The chemical problem on the phage gp6-like head-tail connector protein from Eubacteriales was a largely helical surface where leucine, isoleucine and tyrosine lay among serines and glutamines, next to an acidic loop. An antibody Fv had to cover the greasy parts without stranding the polar groups between them.

Target: MDKQKVKEYLRVDFDEDDGIIEQMMAAAENYIIAAVGKYDSSNEKANMLFMALVQDLYDNRTLMVTEQQKKRMSYTFGSIILQLQLQYEEVT

Starting Fv: VH: QVQLQQSGPRLVRPSQTLSLTCAISGDSISKSKSALSWIRQSPSRGLEWLGRTFVKRKSRDDYAVSVKSRITVNPDTSRNQFTLQLNSVTPEDTALYYCARLVLLDDEDNVLTEYWGQGTLVTVSS VL: QSALTQPASVSGSPGQSITISCTGTSSDIEFGDLISWYQQHPDKAPKVLLYEVSKRPSGVSSRFSGSKSGNTASLTISGLQAEDQADYHCSSGAIDFGQVFGGGTKLTVL

Folding the sequences together gives this model.
């Protein structure tokens, strides 16, 4: 995911938060990999979830997805996460 | 066309293990994009979800807190079926048990469908 | 028993529209999007009528519609027919907390 697209989504037009935004982008990707099994950046549902996670982290100024945020995300984005999980092909 | 057919004992003694099987016809559970669930229904508690397995991604399996310590759900892709095992049953586990299958039919339009088995009334009694 | 509250019974006449409510927490309803409605005829398994609040699976009549506002989800049945007489259940789910059901509503068609 492109950082400039993320900044446009967040409505951030300055550079002072670039380092924090990059860390939040990494945290969002790690959450999706843990919740779904992979992050496919060509998948629009995955990208919607990614942007929503980065927005939540940015609004709360946190650098990692906490257990409470995971709980909130499973309610708020339950449909998207479930659909991505159903698309998942890998068997352990 | 897709059908879920349940089988298993209808009487189980307290402290034993309740085992039920759900066989699926008309589609393969080894194909991606489905989740398999067990739900039970009793007059006192109504419908109660017990657990869900993602055949392709078992690490995301989830179980109801009330039964989490006693429940196992196992898919068997070679027989196109999945099982419920509920250990250490008590009379409070007496219920009508259903299996269900959630299928994502269309990724682009997010079309889901859900199939249910016919139900199996299980009595837990001495 | 259930985190979701439904009226115990509702009645209507053929041709009328009726609405069945399902009230829960903000987590289960207001902010949840995995809300489903099931129809259950006597001695039959539940059948999904709606999922994701308002989506209808193939083969479900457009007479069934769903919505939510605040902490209440609603199932509306328009053009009520005798075969609509059944029990109706709502549910809400989250990936890490499973699925919860309402207590059910018995619909009588008079």
């Amino acid at each position: 995911m492109d950082k400039q697209k993320v900044k446009e989504y967040l409505r951030v037009d300055f550079d002072e938060d670039d380092g924090i935004i990059e860390q939040m982008m990494a945290a969002a990707e790690n959450y999706i990999i843990a919740a779904v099994g992979k992050y496919d950046s060509s998948n629009e549902k995955a990208n919607m979830l990614f942007m929503a996670l980065v927005q939540d982290l940015y609004d709360n100024r946190t650098l990692m997805v906490t257990e409470q945020q995971k709980k909130r995300m499973s309610y708020t984005f339950g449909s998207i996460i479930l659909q991505l999980q159903l698309q998942y092909e890998e068997v352990t | 066309q897709v059908q879920l057919q349940q089988s298993g004992p209808r009487l189980v003694r307290p402290s034993q293990t309740l085992s039920l099987t759900c066989a699926i016809s008309g589609d393969s559970i080894s194909k991606s994009k489905s989740a398999l669930s067990w739900i039970r229904q009793s007059p006192s508690r109504g419908l109660e979800w017990l657990g869900r397995t993602f055949v392709k991604r078992k690490s995301r399996d989830d179980y109801a807190v009330s039964v989490k310590s006693r429940i196992t759900v196992n898919p068997d892709t070679s027989r196109n079926q999945f099982t419920l095992q509920l250990n250490s049953v008590t009379p409070e586990d007496t219920a009508l048990y259903y299996c269900a299958r959630l299928v994502l039919l269309d990724d682009e339009d997010n079309v889901l469908t859900e199939y249910w088995g016919q139900g199996t009334l299980v009595t837990v009694s001495s | 028993q259930s985190a979701l509250t439904q009226p115990a019974s509702v009645s209507g006449s053929p041709g009328q529209s009726i609405t069945i409510s399902c009230t829960g927490t903000s987590s289960d309803i207001e902010f949840g999007d995995l809300i489903s409605w099931y129809q259950q005829h006597p001695d039959k398994a539940p059948k999904v009528l709606l999922y994701e609040v308002s989506k209808r699976p193939s083969g479900v009549s457009s007479r069934f519609s769903g919505s939510k506002s605040g902490n209440t989800a609603s199932l509306t049945i328009s053009g009520l027919q005798a075969e609509d007489q059944a029990d109706y259940h709502c549910s809400s789910g989250a990936i890490d907390f499973g699925q919860v059901f309402g207590g059910g509503t018995k619909l009588t068609v008079l």

Every structure and binding outcome here was computed, and none was measured. Numbering runs sequentially along each chain. Binder residues are marked VH or VL, and unmarked residues belong to the target. Each design was made from the running best, initially the starting Fv.

The first design changed VH leucine 102 to proline in CDR-H3, where the leucine rested against Leu82. What followed for predicted binding was impairment. The variant could not be placed reliably on the target. Proline offers less hydrophobic reach and restricts the backbone, so it may have both weakened the packing and bent the loop.

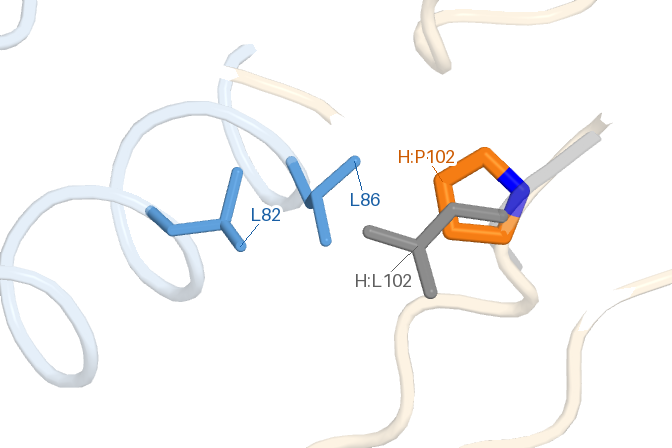
VH leucine 102 to proline, overlaid on the earlier pose beside Leu82 and Leu86, with the old side chain gray, the new one orange and target residues blue. Each close-up shows one of several predicted models, with close polar atoms joined by dashes; the discussion ignores those that don't recur across predictions.

Next came VL alanine 94 to serine in CDR-L3, where the alanine touched Ser74 and Tyr75. I'd call this one about neutral for predicted binding, and it was not kept. The serine hydrogen-bonded to Ser74 and stayed against Tyr75, while the backbones of VH Val55 and VH Arg57 gained bonds to Glu89. The new bonds may only have repaid the cost of taking those groups out of water.

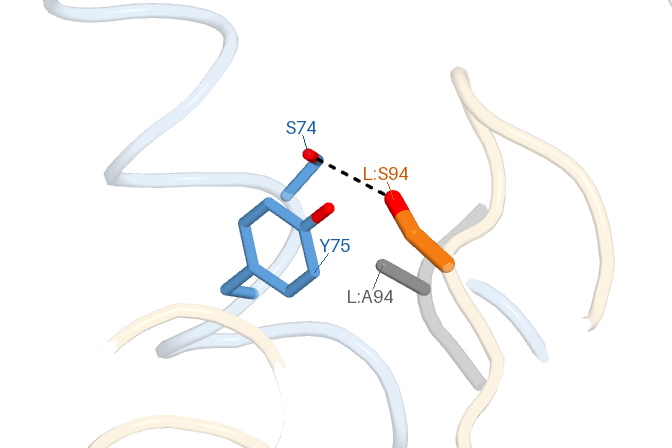
VL alanine 94 to serine, with Ser74 and Tyr75.

In the same loop, VL aspartate 96 to tryptophan replaced a residue that only grazed Ser74. The computed verdict was reduced binding. No dependable complex emerged, and such a faint original contact explained little, though the bulky indole may have been hard to accommodate.

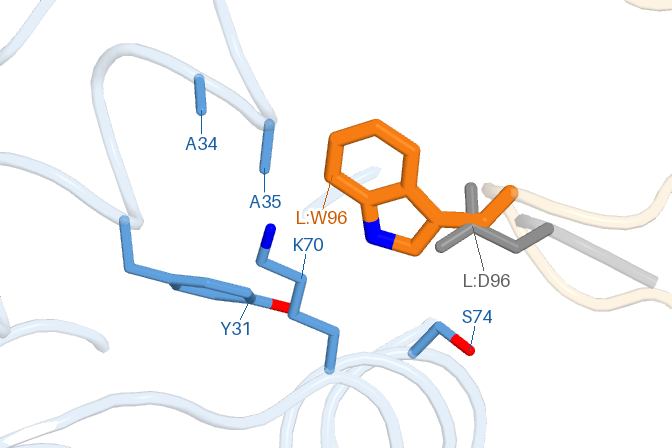
VL aspartate 96 to tryptophan, with target Tyr31, Ala34, Ala35, Lys70 and Ser74.

VL glycine 32 to arginine added a side chain in CDR-L1, where the glycine just brushed Tyr75. This binder outperformed the running best in the predictions and took its place. The arginine lay against Tyr75, VL Asp33 gained a backbone-to-backbone hydrogen bond with that tyrosine, and VH Leu112 met Gln83. Packing of VL Asp33 against Ser79 and VL Leu34 against Leu82 was lost. Arginine's long stem and flat guanidinium suit aromatic rings, which probably made the trade worthwhile.

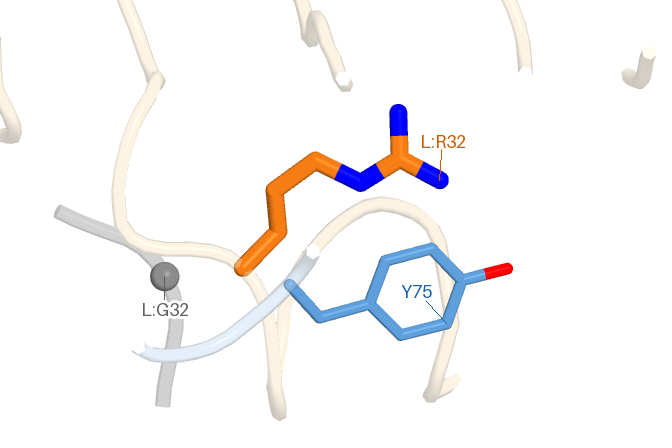
VL glycine 32 to arginine, with Tyr75.

On that background, VH lysine 33 to methionine altered a CDR-H1 residue lying against Leu86, Gln87 and Glu90. The effect on modelled binding was severely detrimental, and no convincing bound arrangement remained. Methionine keeps much of lysine's length but none of its charge, so I suspect the positive charge mattered near the acidic loop.

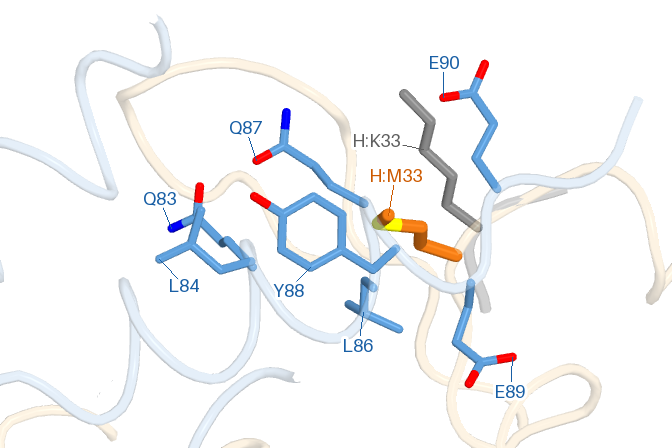
VH lysine 33 to methionine, overlaid on the earlier pose near Leu86, Gln87, Glu89 and Glu90.

Nearby, VH lysine 31 to isoleucine changed a CDR-H1 position with no consistent target contact. Think of it as a roughly neutral mutation for predicted binding, and one that was not carried forward. The isoleucine found no lasting partner either, which probably explained the indifference, although VH Lys33 exchanged its contact with Leu86 for one with Glu89.

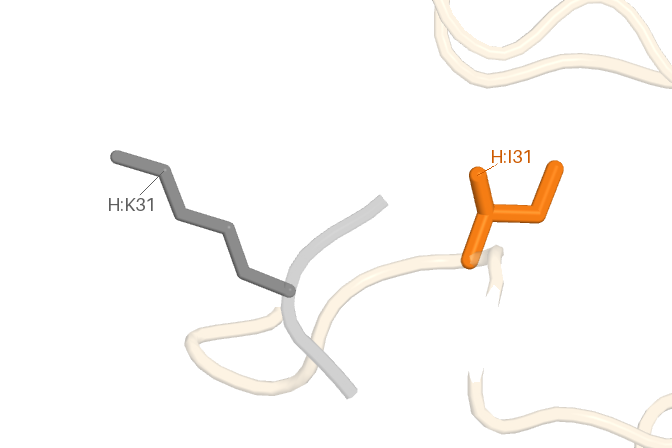
VH lysine 31 to isoleucine, with the old binder overlaid on the new pose and no target residue near enough to draw.

VL aspartate 33 to lysine reversed a charge in CDR-L1. Besides its backbone bond with Tyr75, the aspartate nestled against Thr76, Phe77 and Gly78 and hydrogen-bonded to the backbone of Gly78 and Ser79. A large impairment of predicted binding followed, with no trustworthy placement. A carboxylate can accept hydrogen bonds from backbone NH groups, whereas lysine's ammonium cannot, so the mutation likely removed an anchor.

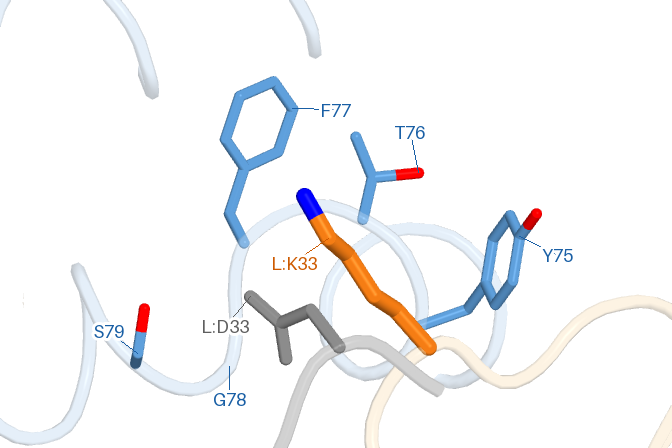
VL aspartate 33 to lysine, with the target stretch from Tyr75 to Ser79.

Back in CDR-H1, VH serine 30 to arginine lengthened a residue that had no regular partner on the target. I'd call it a loser for predicted binding. The arginine made no stable contact of its own. VH Lys56 gained packing with Glu89, but VH Leu102 lost Leu86, VL Ala94 lost Tyr75 and VL Phe97 lost Lys71. That suggested a shift across the interface, though the contacts did not reveal its cause.

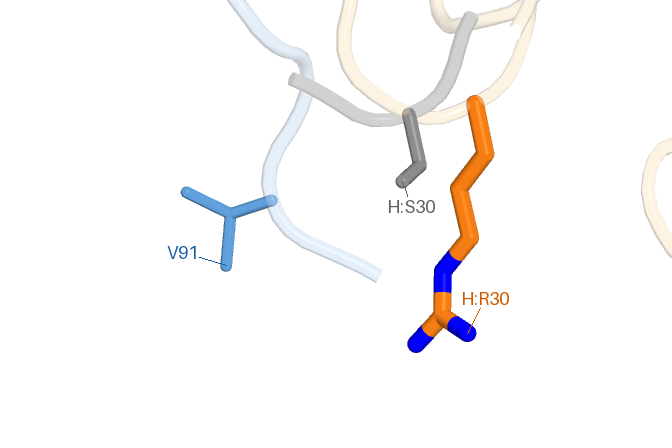
VH serine 30 to arginine, with Val91.

VL glutamate 52 to leucine replaced a CDR-L2 residue that both touched and hydrogen-bonded to Ser79. The verdict was sharply reduced binding in the model, which could not settle on a complex. Leucine cannot accept a hydrogen bond through its side chain, and it may have left the serine hydroxyl covered but unpaired.

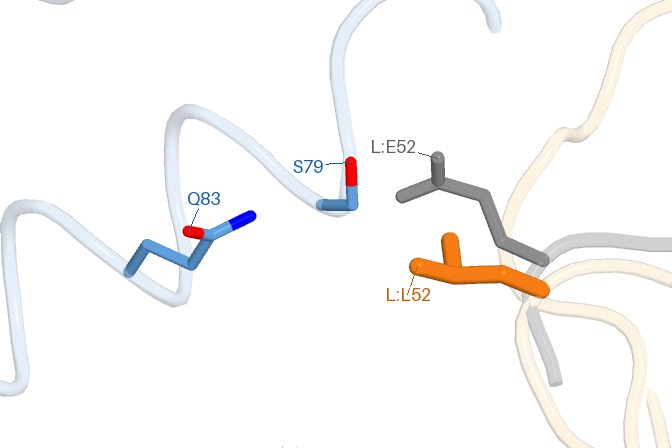
VL glutamate 52 to leucine, with Ser79 and Gln83.

VL aspartate 33 to glutamate added one methylene to the side chain that held the backbone of Gly78 and Ser79. The resulting binder was predicted to underperform the running best by a wide margin. Its position was too uncertain to read contacts from. Since the charge was preserved, the likely problem was geometry, with the longer arm unable to present its carboxylate in the same place.

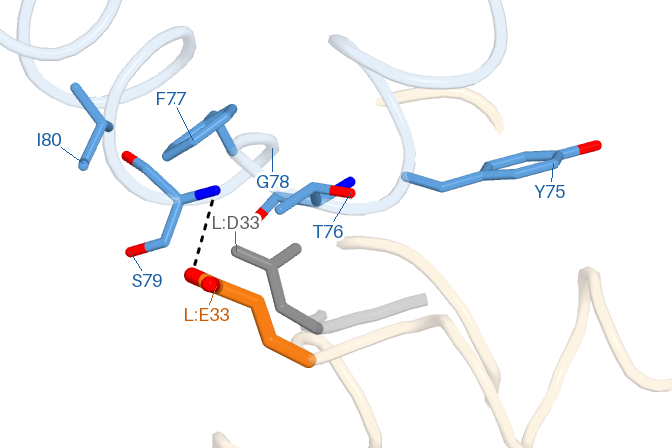
VL aspartate 33 to glutamate, with the target stretch from Tyr75 to Ile80.

Another design changed VH aspartate 107 to tyrosine in CDR-H3. The aspartate touched and hydrogen-bonded to Gln87, while its backbone bonded to Lys45. The effect on computed binding was strongly detrimental, leaving no credible docking. A large neutral ring was probably a poor substitute for a compact acid beside a glutamine and a lysine.

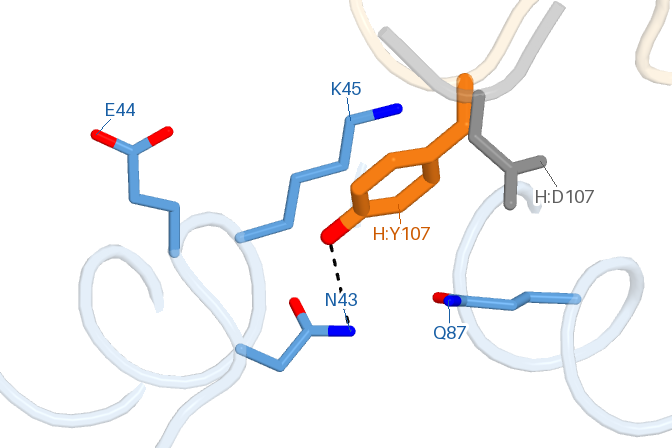
VH aspartate 107 to tyrosine, with Asn43, Glu44, Lys45 and Gln87.

VH phenylalanine 54 to glutamine replaced a CDR-H2 ring seated against Leu82, Gln85, Leu86 and Glu89. Think of this as a major downgrade to predicted binding. The variant had no well-defined binding mode, presumably because a flexible polar amide could not cover the two leucines as the broad hydrophobic ring had.

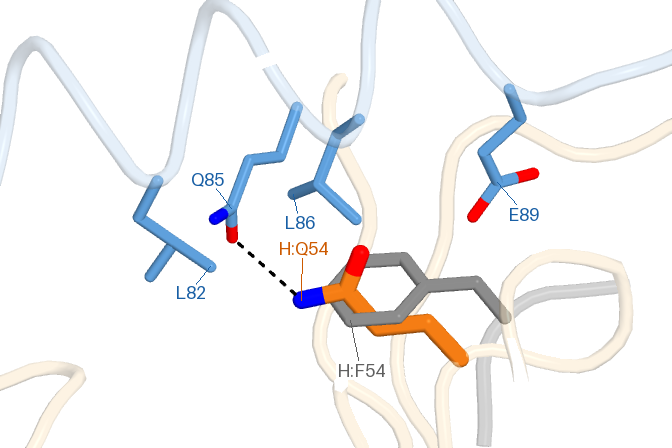
VH phenylalanine 54 to glutamine, with Leu82, Gln85, Leu86 and Glu89.

VL isoleucine 95 to alanine shortened a CDR-L3 side chain that contacted Ile81, Leu82 and Gln85. What followed was enhanced predicted binding, and the mutation joined VL Arg32 in the running best. The alanine still touched Ile81 and now met Ser74, forming a backbone-to-backbone hydrogen bond with it. VL Asp96 also gained packing and a hydrogen bond with Ser74, while VL Phe97 let go of Lys71 and Tyr75. The smaller residue seemed to let the loop settle closer to the helix.

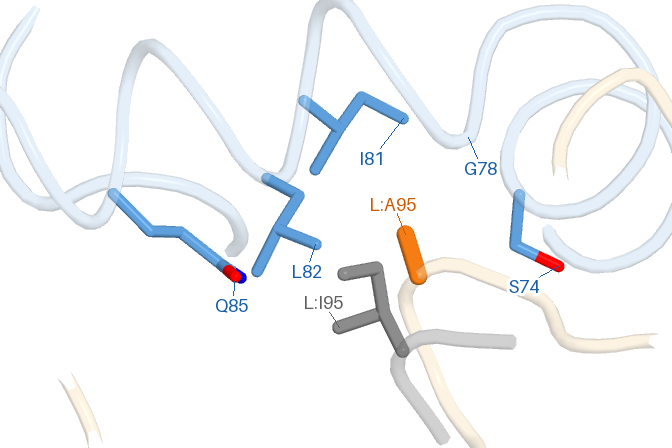
VL isoleucine 95 to alanine, with Ser74, Gly78, Ile81, Leu82 and Gln85.

VL aspartate 33 to leucine put a similarly branched, nonpolar side chain where the aspartate still bonded to the backbone of Tyr75, Gly78 and Ser79. I'd call it a heavy loser for expected binding, and it gave no reliable complex. Together with the lysine and glutamate results, this suggested that the position needed both a hydrogen-bond acceptor and a short reach.

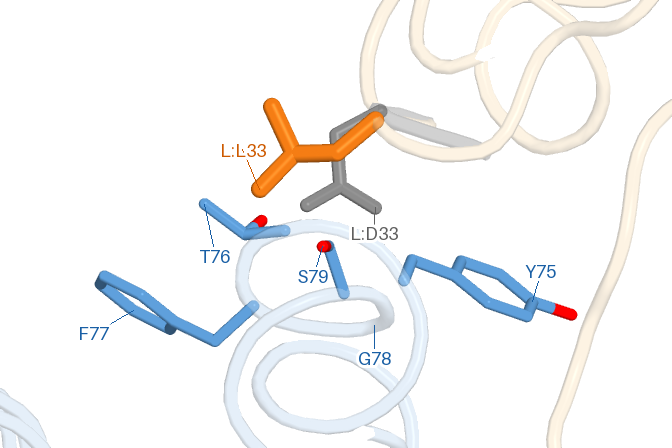
VL aspartate 33 to leucine, overlaid on the earlier pose beside Tyr75 through Ser79.

VH arginine 57 to asparagine changed a CDR-H2 residue that only skimmed Val36, Gly37, Tyr88 and Glu89. The predicted verdict was improved binding, and the mutation was kept. The asparagine hydrogen-bonded to the backbone of Val36 and Gln85. Elsewhere, VH Ser59 gained a bond to Glu90, and VL Phe31 made a backbone-to-backbone bond with Thr76. A short amide probably fitted between the two target segments better than the long, mobile arginine had.

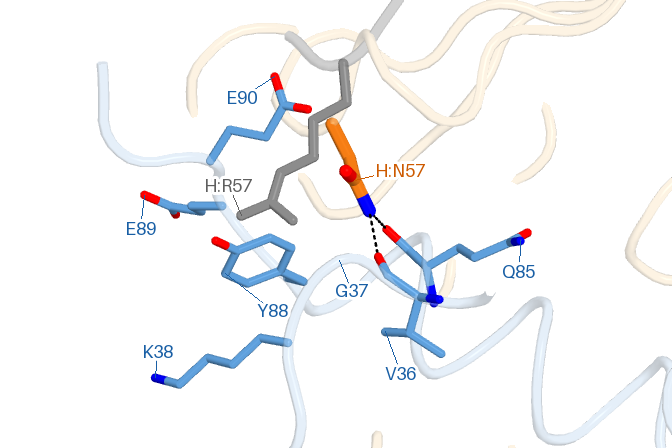
VH arginine 57 to asparagine, with Val36, Gly37, Gln85, Tyr88, Glu89 and Glu90.

That design was the best overall, combining VL glycine 32 to arginine, VL isoleucine 95 to alanine and VH arginine 57 to asparagine. Its predicted binding ranked far above that of the starting Fv, and its interface was modelled with confidence.

Final Fv: VH: QVQLQQSGPRLVRPSQTLSLTCAISGDSISKSKSALSWIRQSPSRGLEWLGRTFVKNKSRDDYAVSVKSRITVNPDTSRNQFTLQLNSVTPEDTALYYCARLVLLDDEDNVLTEYWGQGTLVTVSS VL: QSALTQPASVSGSPGQSITISCTGTSSDIEFRDLISWYQQHPDKAPKVLLYEVSKRPSGVSSRFSGSKSGNTASLTISGLQAEDQADYHCSSGAADFGQVFGGGTKLTVL

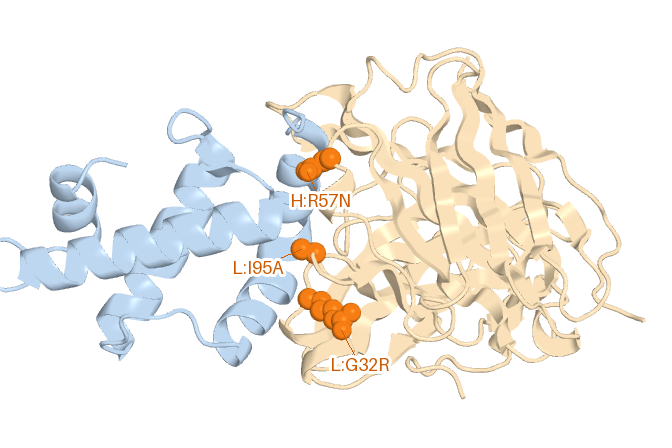
The whole final complex, with the target pale blue, the binder pale orange and side chains that differ from the start as orange spheres.

For this target, the predictions favored a hydrophobic center surrounded by closely fitted polar groups. VH Phe54 and VH Leu102 supplied aromatic and aliphatic cover for Leu82 and Leu86. Around them, the preferred residues were aspartate at VL 33 for the backbone of Gly78 and Ser79, glutamate at VL 52 for Ser79, aspartate at VH 107 near Lys45 and Gln87, and lysine at VH 33 near the acidic loop. The models also favored arginine at VL 32 against Tyr75, a small residue at VL 95 beside Ser74, and a short amide at VH 57 within reach of the target backbone.

They argued against proline at VH 102, a polar replacement for the ring at VH 54, bulky aromatics at VL 96 or VH 107, arginine at VH 30, and nonpolar substitutes for the charged residues at VH 33, VL 33 and VL 52. At VL 33, even the same charge on a slightly longer side chain was strongly disfavored.